# Fitting a nanobody to a TetR family regulator

How can a binder cover exposed hydrocarbon while satisfying the polar groups beside it? That is the problem at this mostly helical site on a bacterial TetR family transcriptional regulator, where leucine, valine and alanine lie among acids and amides. Burying the nonpolar groups is generally favorable, but the polar ones need partners to replace the water they lose.

Target sequence: MGVLADTARTRLQQAAVDLFGERGFDSTTAAEIAARAGVTERTFFRHFADKREVLFDGQAVLLEALLAAIDDIPPDAPPLGTLFRAFRSVCPLLDANRPFSEPRQAVISATPALQERELAKTAALAAALAQALRARGVPDDRAAFAAQIGMAVFAHVTVDWLEKSEPGLTDRLDRAEQDLKTLL

Starting nanobody: QVQLVESGGGLVQAGGSLRLSCAASGFTDFPYRMGWYRQAPGKEREFVAAINVQFGTTYYADSVKGRFTISRDNAKNTVYLQMNSLKPEDTAVYYCAVRVINTGGPLRLIDYWGQGTQVTVSS

Folding the sequences together gives this model.
């Protein structure tokens, strides 16, 4: 038994990125995405509530990797430092995924409705990271602050990295952490 | 492409020990979690133990805590399950599983399974 690399869900996601890049988000319908992916429109809506959501499925996978990294860090480590160590740990994953994430980000950056959705998803990631910090004994306010700050930096660094080739993502994270200290 | 080769199963007396091995190869993705599941006749497959490949954090089902130990050898990309104080209730087919993060398009999790190795614990 082989593992299929291009499931219906994966084909829909790739088709959406391609079509949004070719025609724009507003000019692309769920039916057209489904047709490009070789499935029905009903199959599209079985997987995704609407055409915006098709670009944001990967965040759950990223969150799982971040949470696993946090579990391995000593529970008494500083909250924000914990998050930066977790962010560094996923840099090789993000590097490997760049051929997909770069065109995806270009579509999002050109599309206000997708930018709004990206902001909401970033807030959801921050909330999940705050909950992980609270589970480790970090007080509520400190967990929320660390998670919001950490995710804002991580999101900014990642988007900037996808728009420019150099420097690499790990170097960008290191510099951002240092710059954060300087701004205080 | 991805291959999981299990070994170490067999017949053992209650109270005895066995060591299972799972050699993993052929990854082009990010192996994230390796572990063991088991299935007794007429029962659903159940979690036994897992180890995070990157960080080494281990996880165990309550039924095996204190008796089983999962470990890994990164040089050989092999995970081991040391099973001590075996009970007849541990009799099952033991499956190696590897969870990877696929990065060749949208991120997604993929689970790979071995063929299974029989462990039989006699009274």
């Amino acid at each position: 038994m082989g593992v299929l690399a291009d499931t219906a869900r994966t084909r829909l996601q790739q088709a959406a990125v391609d079509l949004f890049g070719e025609r724009g988000f507003d000019s692309t319908t769920a039916a057209e995405i489904a047709a490009r992916a070789g499935v029905t429109e009903r199959t599209f809506f079985r997987h995704f509530a609407d055409k915006r959501e098709v670009l944001f499925d990967g965040q759950a996978v990223l969150l799982e990797a971040l949470l696993a990294a946090i579990d391995d860090i000593p529970p008494d480590a500083p909250p924000l430092g914990t998050l930066f160590r977790a962010f560094r740990s996923v840099c090789p994953l993000l590097d490997a995924n760049r051929p997909f994430s770069e065109p995806r980000q270009a579509v999002i950056s050109a599309t206000p409705a997708l930018q709004e959705r990206e902001l909401a998803k970033t807030a959801a990631l921050a909330a999940a990271l705050a909950q992980a910090l609270r589970a480790r004994g970090v007080p509520d306010d400190r967990a929320a602050f660390a998670a919001q700050i950490g995710m804002a930096v991580f999101a900014h660094v990642t988007v900037d990295w996808l728009e420019k080739s150099e420097p690499g993502l790990t170097d960008r994270l290191d510099r951002a952490e240092q710059d954060l200290k300087t701004l205080l | 492409q991805v291959q999981l080769v299990e070994s170490g199963g067999g017949l053992v007396q209650a109270g005895g020990s066995l060591r299972l091995s799972c050699a993993a190869s052929g990854f082009t993705d990010f192996p994230y979690r390796m572990g063991w599941y088991r299935q007794a006749p007429g029962k659903e497959r159940e979690f036994v133990a897992a180890i995070n490949v990157q960080f080494g954090t281990t996880y165990y089902a309550d039924s095996v805590k204190g008796r089983f130990t999962i470990s890994r050898d990164n040089a050989k990309n092999t995970v081991y399950l040391q099973m001590n104080s075996l009970k007849p209730e541990d009799t099952a087919v033991y499956y190696c599983a590897v969870r990877v993060i696929n990065t060749g398009g949208p991120l997604r999790l993929i689970d790979y399974w071995g063929q299974g190795t029989q462990v039989t614990v006699s009274s």

Structures and outcomes alike are computed rather than measured, with each swap judged by how a model rates the predicted interface. Numbering is sequential along each chain, not by an antibody scheme. Target residues are labelled as such; all others belong to the nanobody, whose binding loops are CDR1, CDR2 and CDR3. Each round modifies the baseline, the best design so far.

## Round 1

What does F55L+T103K, spanning CDR2 and CDR3, do?

Result: Computed binding goes down sharply, and the starting design stays. F55 lies against target A68, A69, D72 and S89, while T103 touches target L93, A96 and N97, with a backbone hydrogen bond to the last. The variant cannot be placed reliably, so neither swap can be singled out.

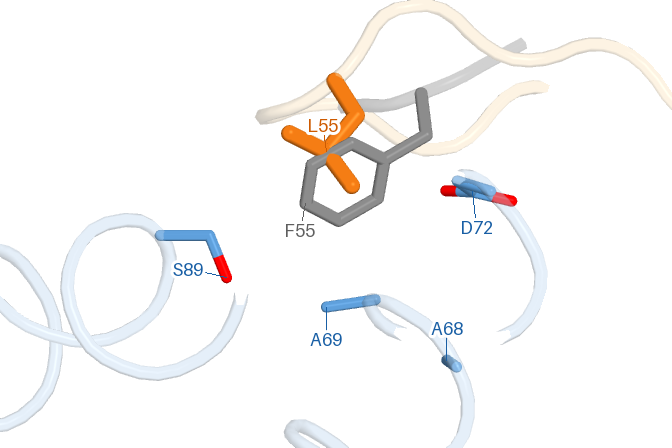
F55L beside target A68, A69, D72 and S89, with the old side chain gray, the new one orange and target residues blue. In every panel, a dashed line is a polar contact in that particular model; the discussion ignores those that don't recur across predictions.

## Round 2

How does G104D+L109I in CDR3 fare?

Result: It is a better predicted binder and becomes the baseline. Position 104 has no stable target contact before or after. L109 touches target V61, whereas I109 also reaches target E64. Broader packing may explain the gain, though neither swap is tested alone.

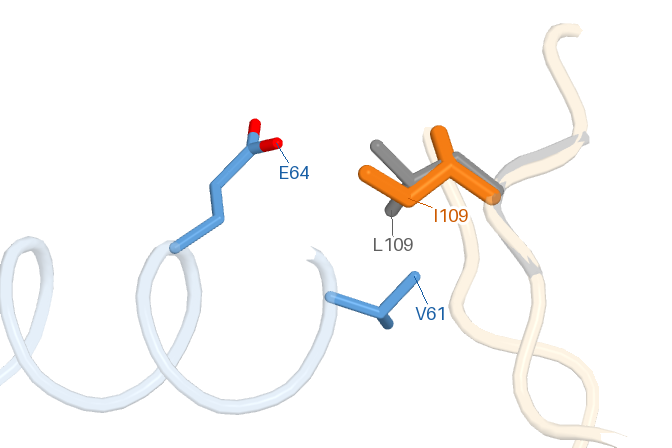
L109I beside target V61 and E64.

## Round 3

What happens with T57V in CDR2?

Result: The swap is predicted to be harmless, but is not kept. Valine preserves threonine's packing against target D72 while giving up the hydrogen bond to it, and F30 loses contact with target A96. That bond appears to contribute little.

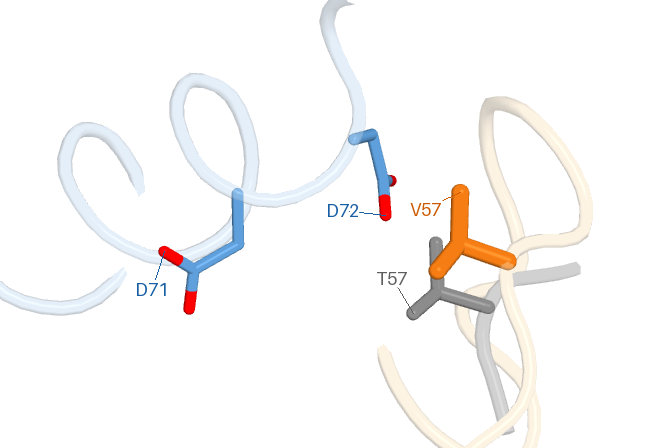
T57V beside target D71 and D72.

## Round 4

What is the effect of G105I in CDR3?

Result: The modelled interaction gets much weaker, so glycine stays. G105 makes a backbone hydrogen bond to target N97, and the variant has no dependable bound arrangement. A bulky, branched side chain may crowd this spot or distort the loop.

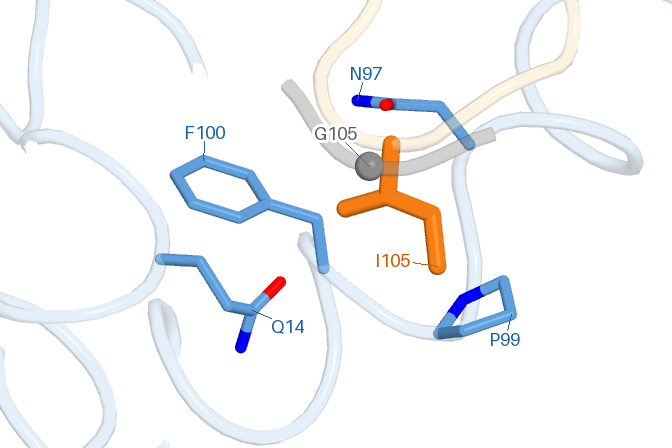
G105I beside target Q14, N97, P99 and F100.

## Round 5

How does R108G+I110T in CDR3 compare with the baseline?

Result: Computed binding holds about level, and the baseline stands. R108 hydrogen-bonds to the backbone of target A5 and forms a salt bridge with target D6; glycine only grazes target V61. I110 has no stable contact here, and threonine just brushes target V3. Y59 gains a hydrogen bond to target D71, so the arginine's bonds may be either dispensable or compensated.

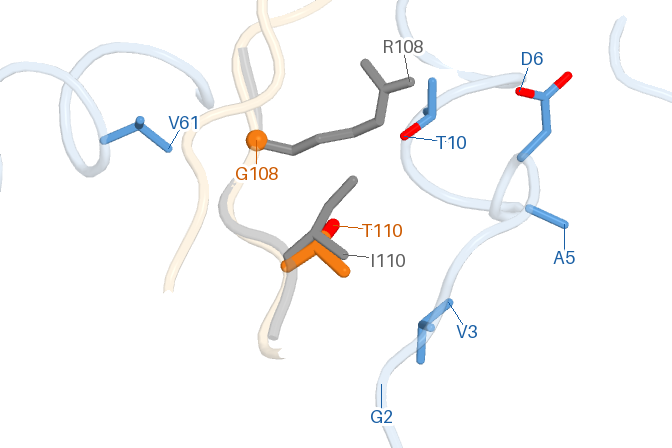
R108G+I110T beside target G2, V3, A5, D6, T10 and V61.

## Round 6

What follows from Y32Q+I109R, in CDR1 and CDR3?

Result: The pair is predicted to be harmful and is dropped. Y32 packs against and hydrogen-bonds to target E64, whereas glutamine hardly reaches target E64 and A65. Position 109 trades packing against target V61 and E64 for a salt bridge with the latter. The charge pair seems not to repay the combined losses.

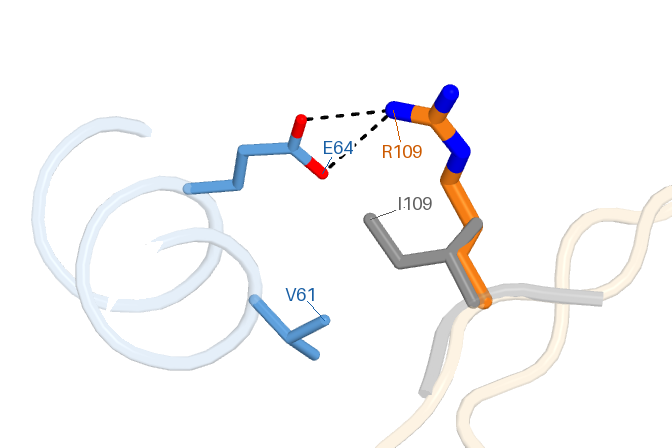
I109R beside target V61 and E64.

## Round 7

What does D111Y in CDR3 do?

Result: The modelled interaction stays about the same, and the swap is set aside. Aspartate has no lasting target contact, and tyrosine only skims target G2 and V3. Y59 gains a hydrogen bond to target D71 without evident benefit. Position 111 looks peripheral.

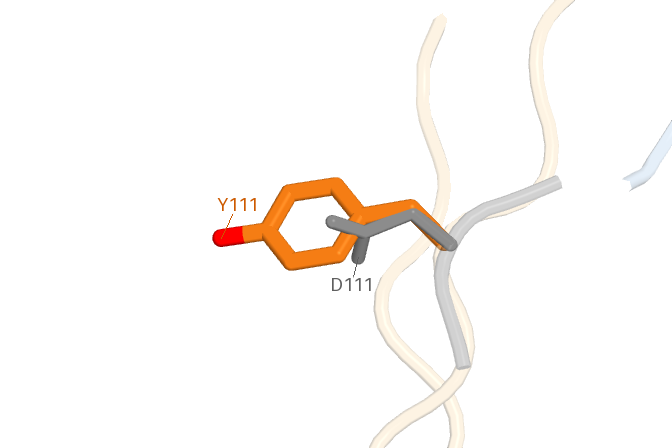
D111Y, with no target residue near enough to be drawn.

## Round 8

How does Y32K+T57N, in CDR1 and CDR2, fare?

Result: It is a poorer predicted binder and is not kept. Lysine loses tyrosine's hydrogen bond and packing with target E64, leaving faint contact with target E64, A65 and A68. N57 retains threonine's bond and packing with target D72, to which Y59 now also bonds. The lost tyrosine is the likelier cause, although the pair cannot establish that.

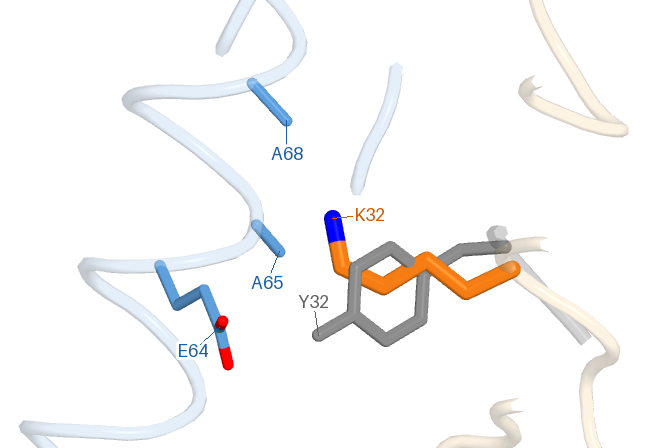
Y32K beside target E64, A65 and A68.

## Round 9

What happens with P106G in CDR3?

Result: Computed binding hardly moves, and proline stays. Its ring rests against target T10, Q13 and F100. Glycine instead makes a backbone hydrogen bond to target Q13, while L107 gains contact with target L62. These gains may offset the lost packing.

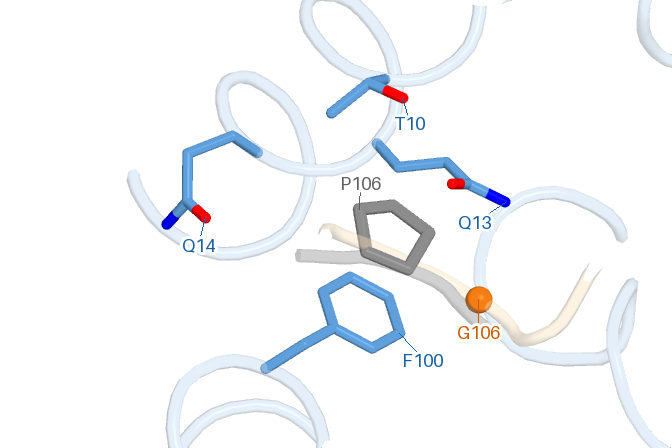
P106G beside target T10, Q13, Q14 and F100.

## Round 10

What is the effect of T57R in CDR2?

Result: The modelled interaction gets stronger, giving a new baseline. Threonine bonds to and packs against target D72. Arginine keeps that packing, makes a backbone hydrogen bond there, and adds a salt bridge with target D71 and a hydrogen bond to its backbone. F55 and G56 gain backbone bonds to target D72, and Y59 bonds to target D71, though F30 loses target A96. A long, positive side chain plausibly suits these adjacent acids.

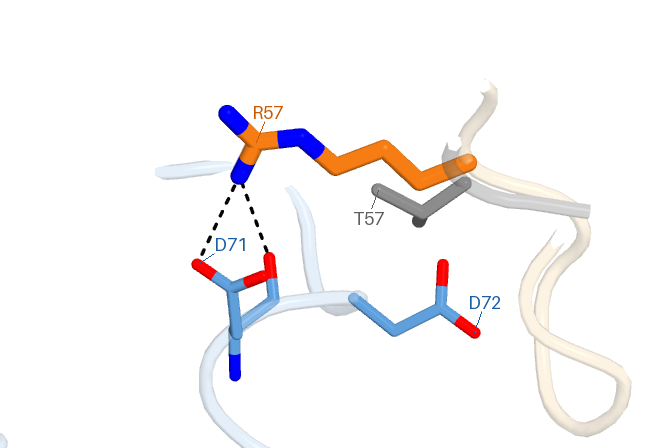
T57R beside target D71 and D72.

## Round 11

What follows from I109F in CDR3?

Result: Computed binding goes up, and the swap is carried forward. Both side chains contact target V61 and E64, but the ring may cover them more fully. F30 regains target A96, and Y32 and Q54 hydrogen-bond to the backbones of target E64 and S89, respectively. The backbone bonds from F55, G56 and R57 to target D72 disappear, suggesting they are not essential.

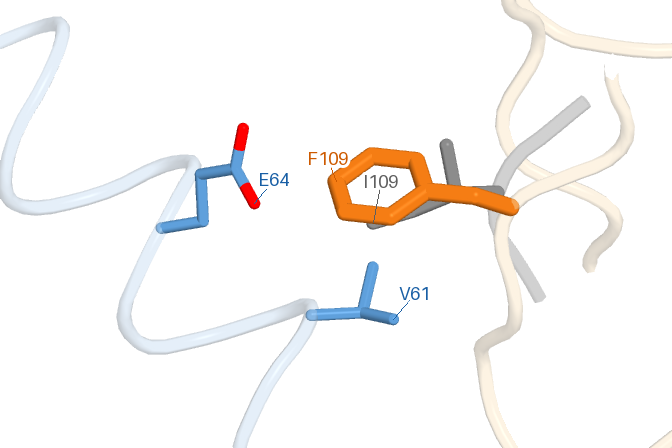
I109F beside target V61 and E64.

## Round 12

How does R99F+T103N in CDR3 compare with the baseline?

Result: It is a far poorer predicted binder and is discarded. In the baseline, R99 only grazes target E64, while T103 contacts target A96 and N97 and makes a backbone hydrogen bond to the latter. With no trustworthy placement of the variant, contacts cannot show which swap is responsible.

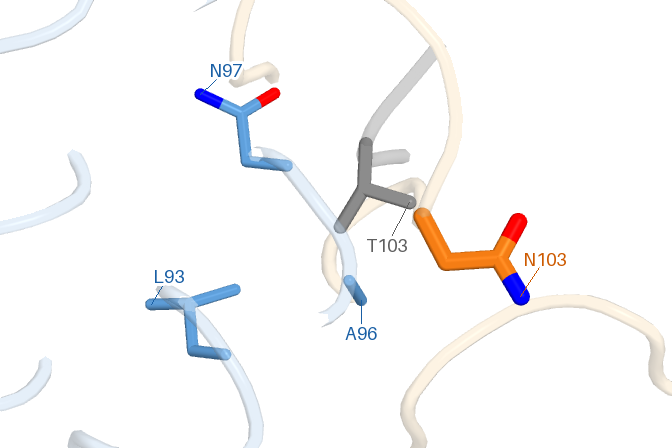
T103N beside target L93, A96 and N97.

## Round 13

What does L107P in CDR3 do?

Result: Computed binding goes down, so leucine stays. It nestles among target V61, L62, L93 and N97, whereas proline reaches only target V61 and N97. Losing contact with both target leucines probably costs hydrophobic burial, and proline may also constrain the loop.

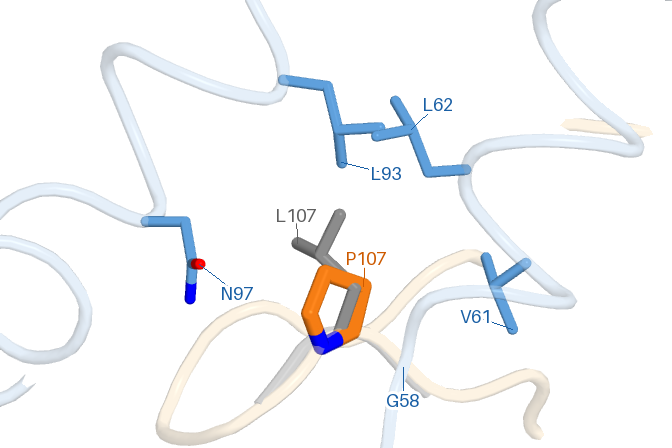
L107P beside target G58, V61, L62, L93 and N97.

## Round 14

How does N52S in CDR2 fare?

Result: The swap is predicted to be harmful and is dropped. Asparagine just brushes target A68, and serine has no stable contact, which explains little. In CDR3, however, P106 loses target D57 and L107 loses target L62, so the effect may be indirect.

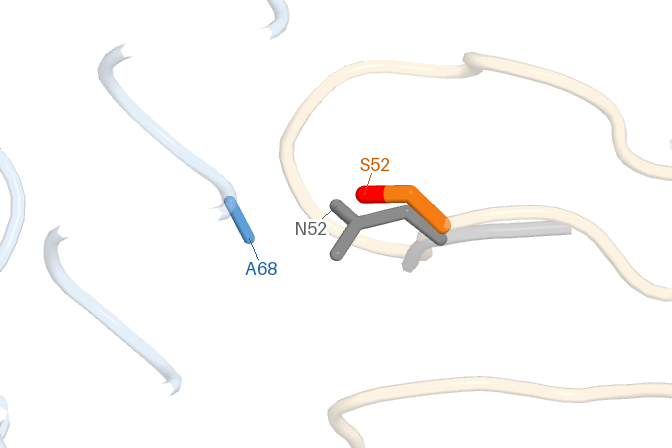
N52S beside target A68.

## Round 15

What happens with Y32A in CDR1?

Result: The modelled interaction gets weaker, and tyrosine stays. Y32 lies against target E64 and A65 and hydrogen-bonds to the former's backbone; alanine keeps none of this. R108 gains packing against target T10, but P106 loses target D57 and L107 loses target L62. This single swap supports the inference from rounds 6 and 8 that tyrosine's ring and hydroxyl suit this spot.

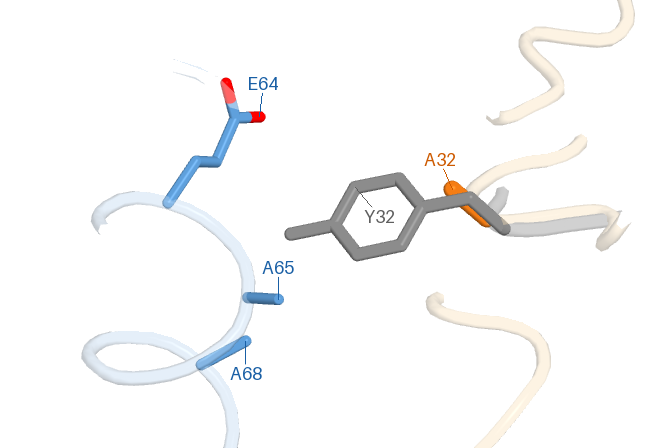
Y32A beside target E64, A65 and A68.

## Round 16

What is the effect of G105R in CDR3?

Result: Computed binding falls, and the baseline stands. Arginine keeps the backbone hydrogen bond to target N97 and adds contact with target T10, but Y32 loses its bond to the backbone of target E64 and I110 loses target V3. Together with round 4, this suggests that bulk here disturbs how the nanobody sits.

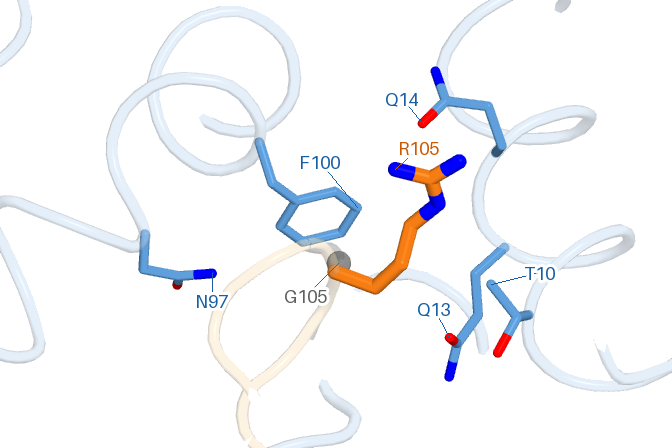
G105R beside target T10, Q13, Q14, N97 and F100.

## What this target wants

The best design comes from round 11. It carries T57R+G104D+L109F relative to the start and is a far better predicted binder, with a confidently modelled interface.

Final nanobody: QVQLVESGGGLVQAGGSLRLSCAASGFTDFPYRMGWYRQAPGKEREFVAAINVQFGRTYYADSVKGRFTISRDNAKNTVYLQMNSLKPEDTAVYYCAVRVINTDGPLRFIDYWGQGTQVTVSS

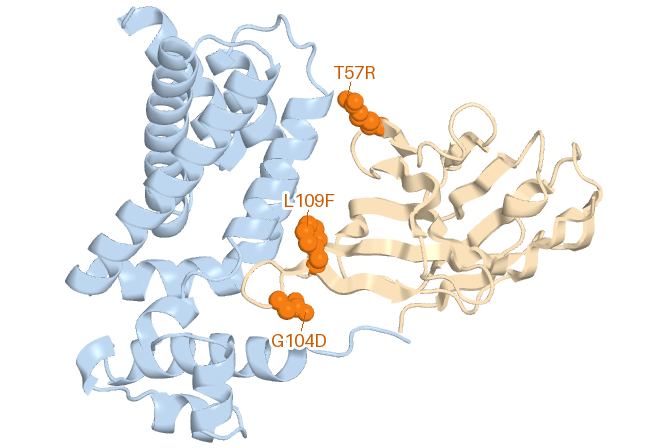
The final complex, with the target pale blue, the nanobody pale orange and side chains that differ from the start as orange spheres.

The predictions favor hydrophobic cover in the middle of the site: leucine at 107 against target V61, L62 and L93, and phenylalanine at 109 over target V61 and E64. Around these they favor tyrosine at 32 beside target E64, arginine at 57 by target D71 and D72, glycine at 105 next to target N97, and asparagine at 52, perhaps as indirect support.

F30, F55, I101 and T103 also pack against the target, though none is tested alone, and the contribution of D104 is unresolved. Positions 106, 108, 110 and 111 tolerate the swaps tried.

The predictions argue against bulk at 105, proline at 107, serine at 52 and replacing Y32. They also counsel care with charge: arginine helps at 57, where packing is preserved, but both variants that trade packing for a positive charge near target E64 are poorer predicted binders, albeit each with a second swap.